Substitutions in a nanobody designed against a BrnT family toxin

The target is a BrnT family toxin from the Terrabacteria group.

Target sequence: MEFDWDDANTEHIARHAVHPEEAEEAVTDPDRVGAPAYHAQNGERRQAITGQTEDGRLLTVILTRRDDLLRVITARDASESERRAYRR

Starting nanobody, numbered sequentially along the chain: QVQLQESGGGLVQPGGSLRLSCAASGFTSSIASMRWYRQAPGEEREFVAFIRLRSGRINYADSVKGRFTISRDNGKNTLYLQMNSLKPEDTAVYFCVANRPGEPLSWGQGTQVTVSS

Predicted structure:
Amino acid sequence: MEFDWDDANTEHIARHAVHPEEAEEAVTDPDRVGAPAYHAQNGERRQAITGQTEDGRLLTVILTRRDDLLRVITARDASESERRAYRR
Amino acid sequence: QVQLQESGGGLVQPGGSLRLSCAASGFTSSIASMRWYRQAPGEEREFVAFIRLRSGRINYADSVKGRFTISRDNGKNTLYLQMNSLKPEDTAVYFCVANRPGEPLSWGQGTQVTVSS
């Protein structure tokens, strides 16, 4: 699984104090939970994943596919309801 | 709760050095990672450095790599950021941040670093 990082998305998730490594860990967590895919205003298909980092931080990561790569659109700490869904 | 208090900021000339400290108190035994972020006036918050306490793995922002060193005191709950070869663009409020598994991030109040001639 390969990710598409550049300054734009790296800086965007820094607003939530999320490092790119953390977002990747959450997305690849074997116990991750996904919400149904949806379309953004521009028609881009997006998926939300809630998963745990190596350090036990629960993140919700919004992804899209760009060519053969996954692009992180945003990543933030999971909400209370997202954490509940994860612990099921 | 974990309380974080930064210190060591100040005014320094370009090319100078400063060492920031972040003292953690409270429920510190469960801290899994610590990090430094900075924010300049009118700008978004920016990643500086990240250390995972169990593995010891460290990441730096490209803009500070080779100039800044994150470290910690083995006998105390204090995180450091050694800042060398300081530039005007390093001027910002620097925040210490701690993660405990399952908890919201804990943030310090910040310490001002000003690099000016």

Every structure and every verdict on binding here was computed, and none was measured.

The first candidate carried Arg57Tyr, in CDR2 of the nanobody, where the arginine formed salt bridges with the target's Glu21, Glu25 and Glu54. It was strongly disfavored by the calculation, and the starting design remained the reference. Tyrosine kept only packing and a hydrogen bond with Glu21, while the nanobody's Phe50 lost its contacts with the target's His19 and Glu22. A neutral ring was probably a poor exchange for a positive charge beside so acidic a patch.

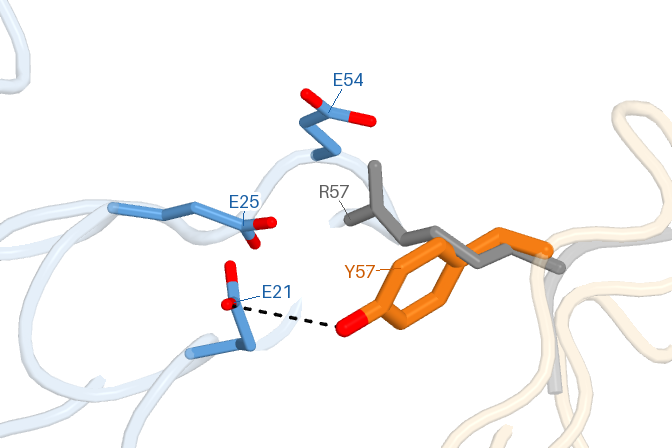
Arg57Tyr near the target's Glu21, Glu25 and Glu54, with the old side chain in gray, the new one in orange and target residues in blue. Dashes in these pictures mark polar contacts in a single prediction; some don't hold up in repeat predictions, and the text doesn't count them.

Ser55Asp replaced a CDR2 serine that only grazed the target's Glu54. The modelled interface deteriorated sharply. The complex could not be placed with confidence, so no new contacts could be read, but repulsion between the added carboxylate and Glu54 was a plausible cause.

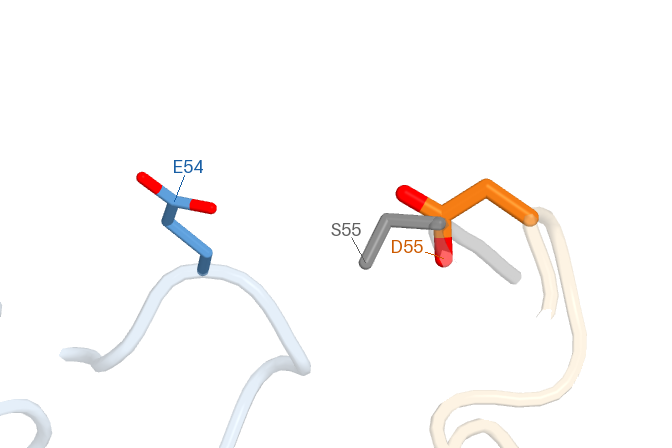
Ser55Asp with the target's Glu54.

Asn59Gly removed a CDR2 side chain that rested on the target's His19 and hydrogen-bonded to Glu21. By the model, this candidate was far less likely to bind, and it had no reliable pose. Glycine could supply neither side-chain contact, and its flexibility may also have loosened the surrounding backbone.

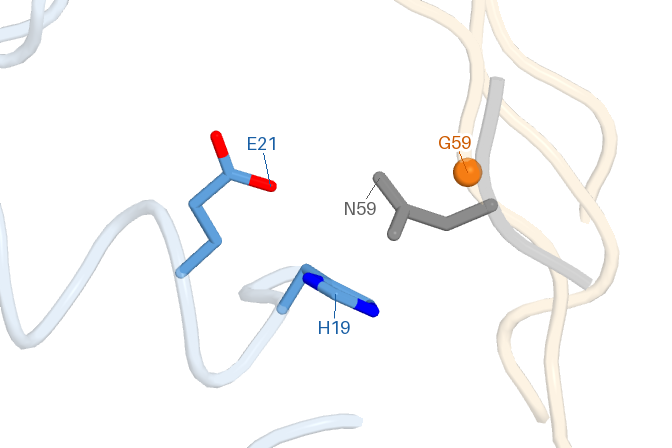
Asn59Gly with the target's His19 and Glu21.

In CDR3, Gly102Leu altered a residue whose backbone hydrogen-bonded to that of the target's Gly56. The calculation disfavored it. That bond survived, and leucine added packing on the target's Leu58 and a backbone hydrogen bond to Arg83, so the contacts did not explain the result. The loop may have needed a conformation that glycine adopts more easily.

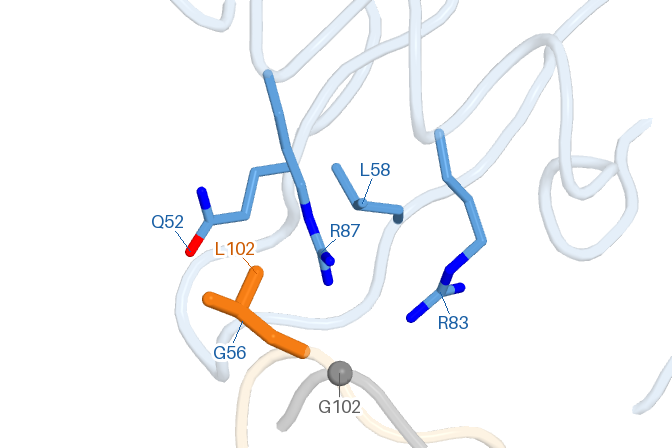
Gly102Leu with the target's Gln52, Gly56, Leu58, Arg83 and Arg87.

Asn59Tyr returned to the asparagine that touched the target's His19 and Glu21. The modelled interface improved, and this candidate became the reference. Tyrosine packed against both residues, and the nanobody's Arg52 gained packing on the target's Glu54. The broad ring probably covered this surface well enough to outweigh the loss of both the asparagine's hydrogen bond and the salt bridge from the nanobody's Arg57 to Glu21.

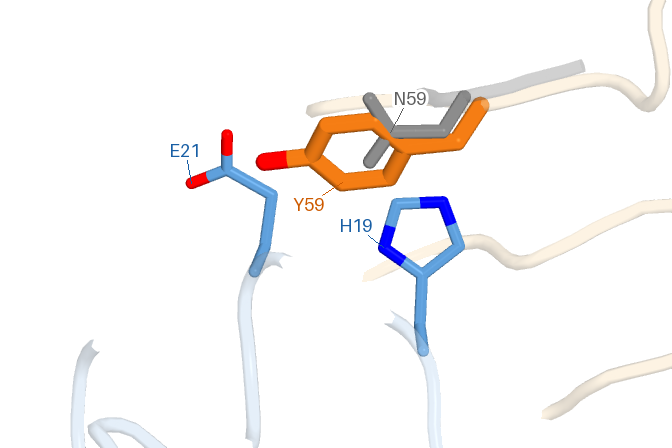
Asn59Tyr with the target's His19 and Glu21.

Leu105Phe enlarged a CDR3 residue that lay against Arg57 of the target. The model rated binding much less likely. Phenylalanine still touched that arginine, but in the nanobody's framework Tyr37 lost contact with the target's Ala14, and Arg45 lost its hydrogen bond to the backbone of Arg15. The extra bulk may have pushed the framework away from that helix.

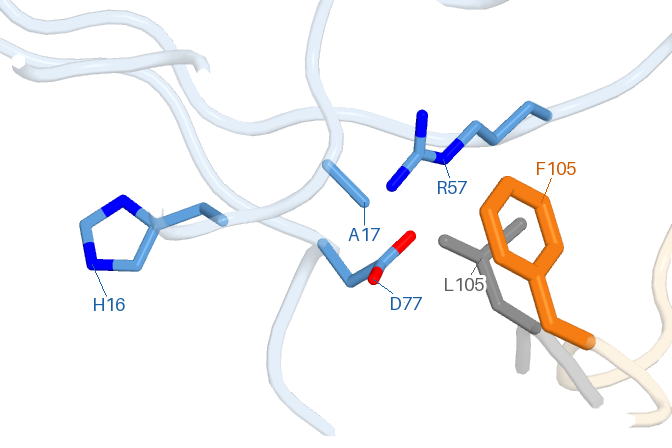
Leu105Phe with the target's His16, Ala17, Arg57 and Asp77.

Arg35Lys changed a CDR1 residue that hydrogen-bonded to the backbone of the target's Ala17 and formed a salt bridge with Glu22, while sitting near the like charge of the target's Arg57. The calculation favored it, so Lys35 joined Tyr59 in the reference. Lysine preserved all these relationships, and the nanobody's Ser33 gained packing on the target's Asp55. The contacts changed too little to give a firm explanation, though a smaller charged group may have fitted more comfortably.

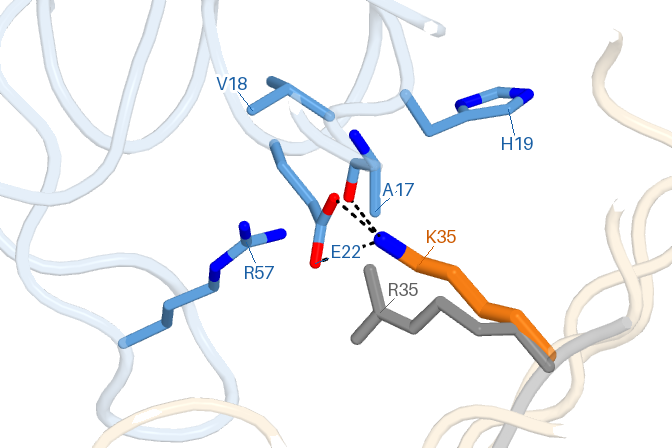
Arg35Lys with the target's Ala17, Val18, His19, Glu22 and Arg57.

Tyr59Arg put a positive charge in place of the ring lying on the target's His19 and Glu21. The modelled interface deteriorated. Arginine packed on Glu21 and formed a salt bridge with it, as did the nanobody's Arg52 and Arg57, but position 59 no longer touched His19, and the nanobody's Ser33 stopped packing on the target's Asp55. Covering the histidine apparently mattered more than further charge pairing.

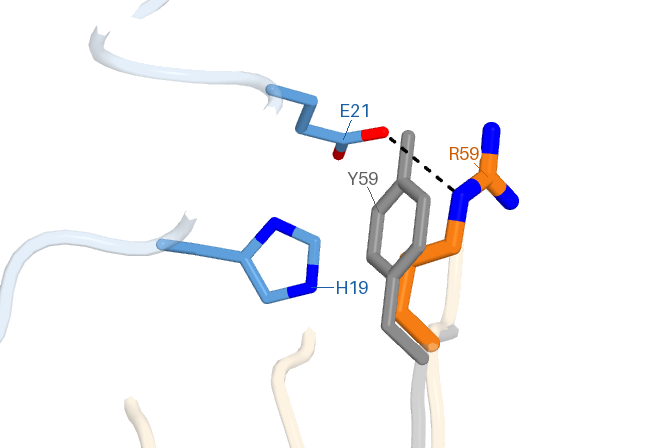
Tyr59Arg with the target's His19 and Glu21.

Glu103Thr replaced a CDR3 glutamate that just brushed the target's Arg83. Predicted binding was essentially unchanged, and the reference stood. Threonine made no lasting contact with the target, which suggested that the glutamate had contributed little.

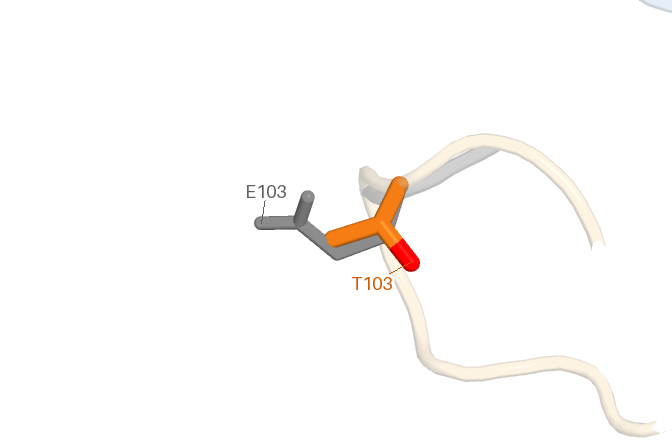
Glu103Thr, with no target residue near enough to be drawn.

In CDR1, Ser33Asn lengthened a side chain that packed on and hydrogen-bonded to the target's Asp55. The calculation had no clear preference, so serine stayed. Asparagine kept the hydrogen bond but not the packing. Elsewhere in the nanobody, Arg52 gained packing on Asp55 while Asn99 lost its bond to that residue's backbone, and these shifts may have roughly cancelled.

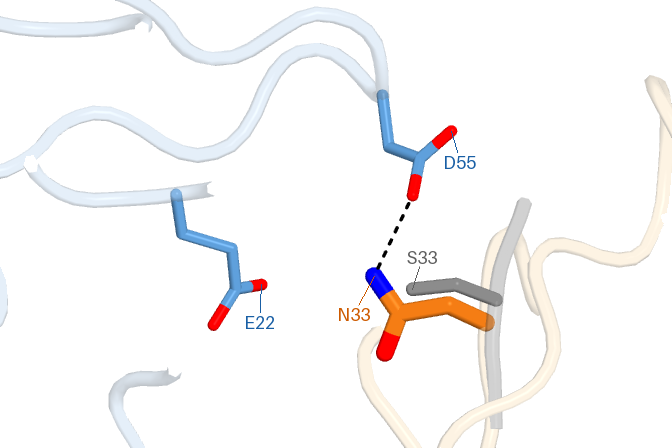
Ser33Asn with the target's Glu22 and Asp55.

Glu103Trp placed a large aromatic where the nanobody's glutamate grazed the target's Arg83. The modelled interface neither improved nor deteriorated appreciably, and the substitution was not kept. Like threonine, tryptophan found no steady partner, so this position probably lay outside the working interface.

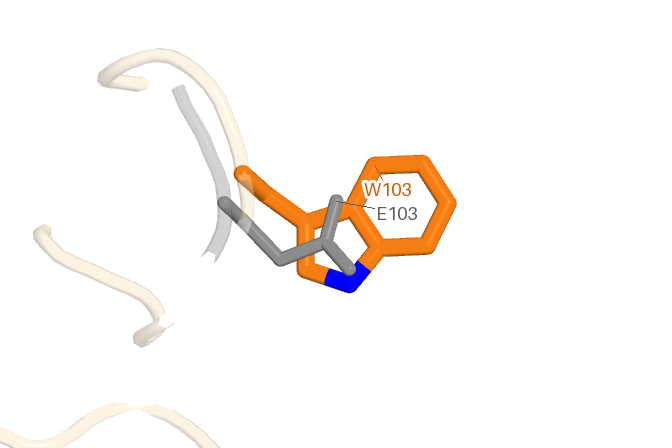
Glu103Trp, with no target residue within drawing range.

Lys35Phe exchanged the nanobody lysine that bonded to the target's Ala17 backbone and Glu22 for an uncharged ring. This candidate was less likely to bind, by the model. Phenylalanine merely packed on Glu22. It removed the like charge near the target's Arg57, but that relief seemingly could not repay the lost hydrogen bond and salt bridge.

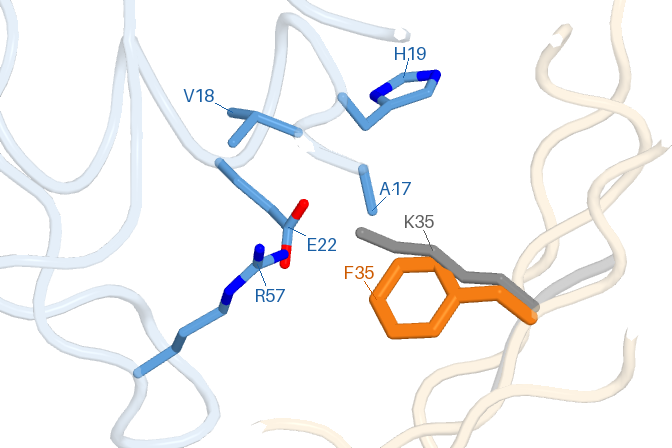
Lys35Phe with the target's Ala17, Val18, His19, Glu22 and Arg57.

Lys35Asn tried a short, neutral polar residue in place of the same link to the target's Ala17 and Glu22. It was heavily disfavored by the calculation. Asparagine held no steady contact, and the nanobody's Ser33 and Asn99 both let go of the target's Asp55. The site appeared to need reach as well as charge: lysine and arginine had both, phenylalanine could still touch Glu22, and asparagine had neither.

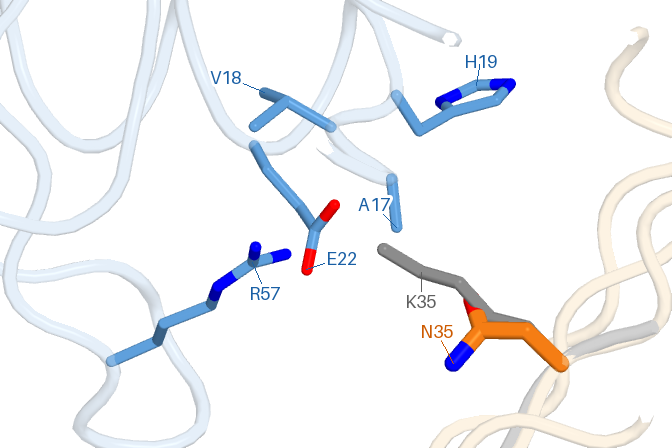
Lys35Asn with the target's Ala17, Val18, His19, Glu22 and Arg57.

Tyr59Gly stripped away the nanobody ring that covered the target's His19 and Glu21. Predicted binding fell steeply, and the model settled on no dependable pose. This matched the earlier result with glycine and suggested that side-chain contact here helped to seat the nanobody.

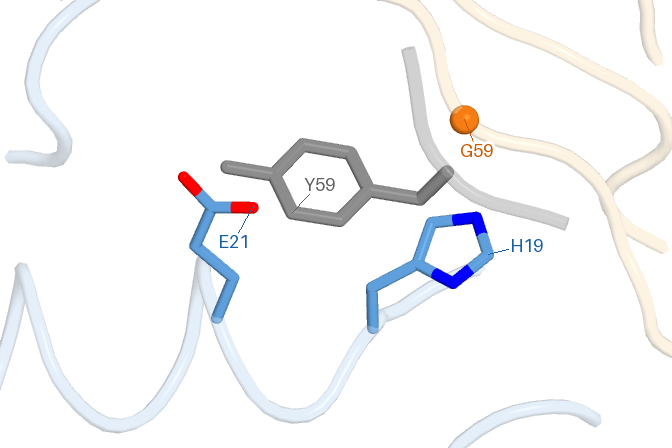
Tyr59Gly with the target's His19 and Glu21.

Arg52Tyr replaced a CDR2 arginine that formed salt bridges with the target's Glu25 and Asp55 and packed on Glu54. The calculation went against it. Tyrosine packed on all of these and hydrogen-bonded to Glu25, while the nanobody's Arg57 gained salt bridges to the target's Glu21 and Glu25. However, the salt bridges from position 52 were gone, and the nanobody's Ser33 and Asn99 each lost a contact with Asp55. This acidic patch again seemed to prefer a cation to a ring.

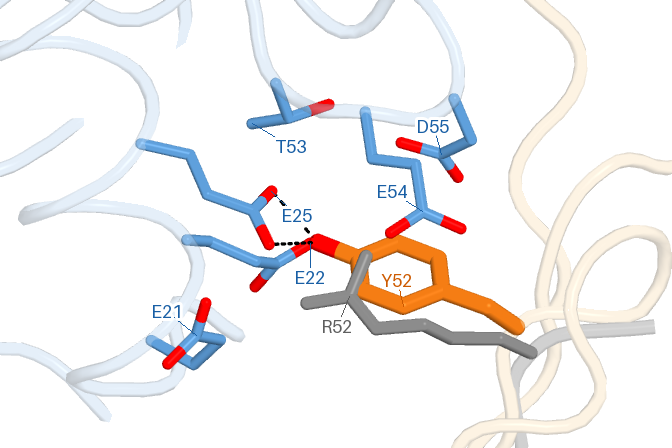
Arg52Tyr with the target's Glu21, Glu22, Glu25, Thr53, Glu54 and Asp55.

Phe50Val shrank a CDR2 side chain that packed against the target's His19 and Glu22. The modelled interface deteriorated badly. Valine scarcely reached His19, and other nanobody contacts gave way, including the Arg45 bond to the target's Arg15 backbone and the Arg52 salt bridge to Asp55. The ring had probably filled a space on which the wider fit depended.

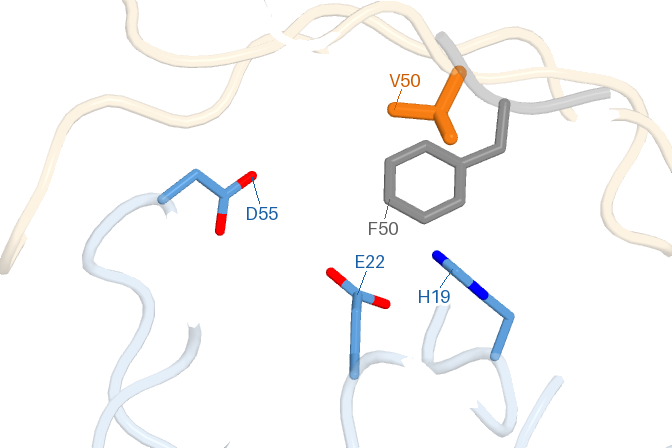
Phe50Val with the target's His19, Glu22 and Asp55.

Leu105Val shortened the CDR3 leucine resting on the target's Arg57. By the model, binding became more likely, and this candidate became the reference. Valine kept that packing, and its backbone hydrogen-bonded to the target's Asp77. The nanobody's Val97 and Pro104 gained packing on the target's Ala17 and Asp77, respectively, although Ser33 lost its hydrogen bond to Asp55. Taken with the phenylalanine result, this suggested that a smaller side chain let CDR3 settle closer.

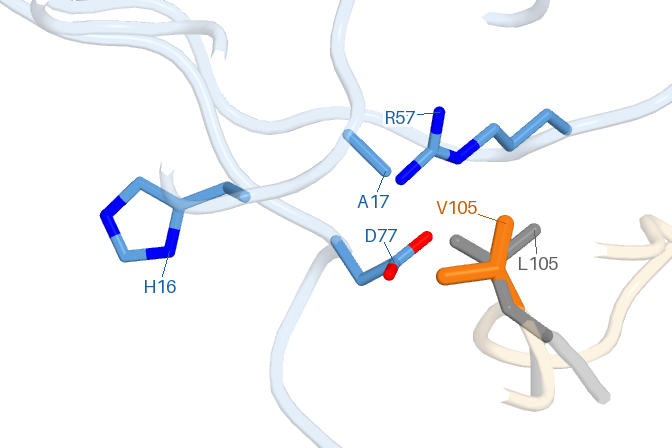
Leu105Val with the target's His16, Ala17, Arg57 and Asp77.

The best design overall carried Arg35Lys/Asn59Tyr/Leu105Val. The calculation favored it by a wide margin over the start, and its interface was predicted with confidence.

Final nanobody: QVQLQESGGGLVQPGGSLRLSCAASGFTSSIASMKWYRQAPGEEREFVAFIRLRSGRIYYADSVKGRFTISRDNGKNTLYLQMNSLKPEDTAVYFCVANRPGEPVSWGQGTQVTVSS

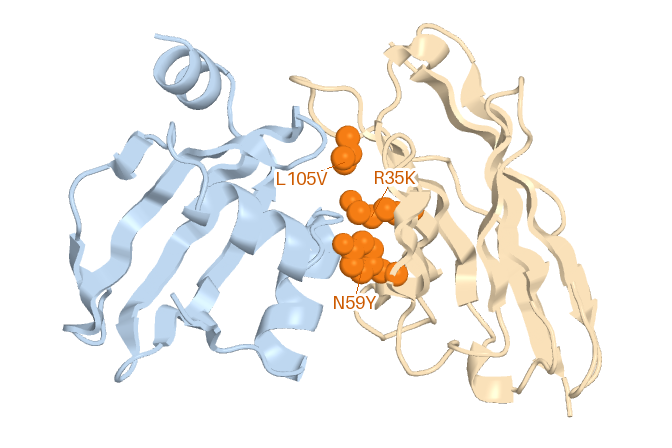
The whole final complex, with the target in pale blue, the nanobody in pale orange and side chains that differ from the start as orange spheres.

Against this target, the predictions favor a binder that meets the acidic surface with positive charge and His19 with aromatic rings. Nanobody position 35 did best with a long cation, lysine ahead of arginine, reaching the target's Glu22 and Ala17 backbone. Arginine was preferred to tyrosine at position 52, facing the target's Glu25, Glu54 and Asp55, and also at position 57, although that residue was no longer among the final contacts. The nanobody's Phe50 and Tyr59 covered His19, while its framework residues Tyr37, Arg45, Phe47 and Trp107, none of them varied, lay along the target from Ala14 to His19.

In CDR3, the predictions favor compact residues: glycine at position 102 against the target's Gly56, and valine at 105 against the target's Arg57 and Asp77. Nanobody positions 33 and 103 tolerated the substitutions tried but gained nothing from them. The calculations argue against an acid at position 55, neutral residues in place of these cations, small side chains at 50 or 59, and added bulk at 102 or 105.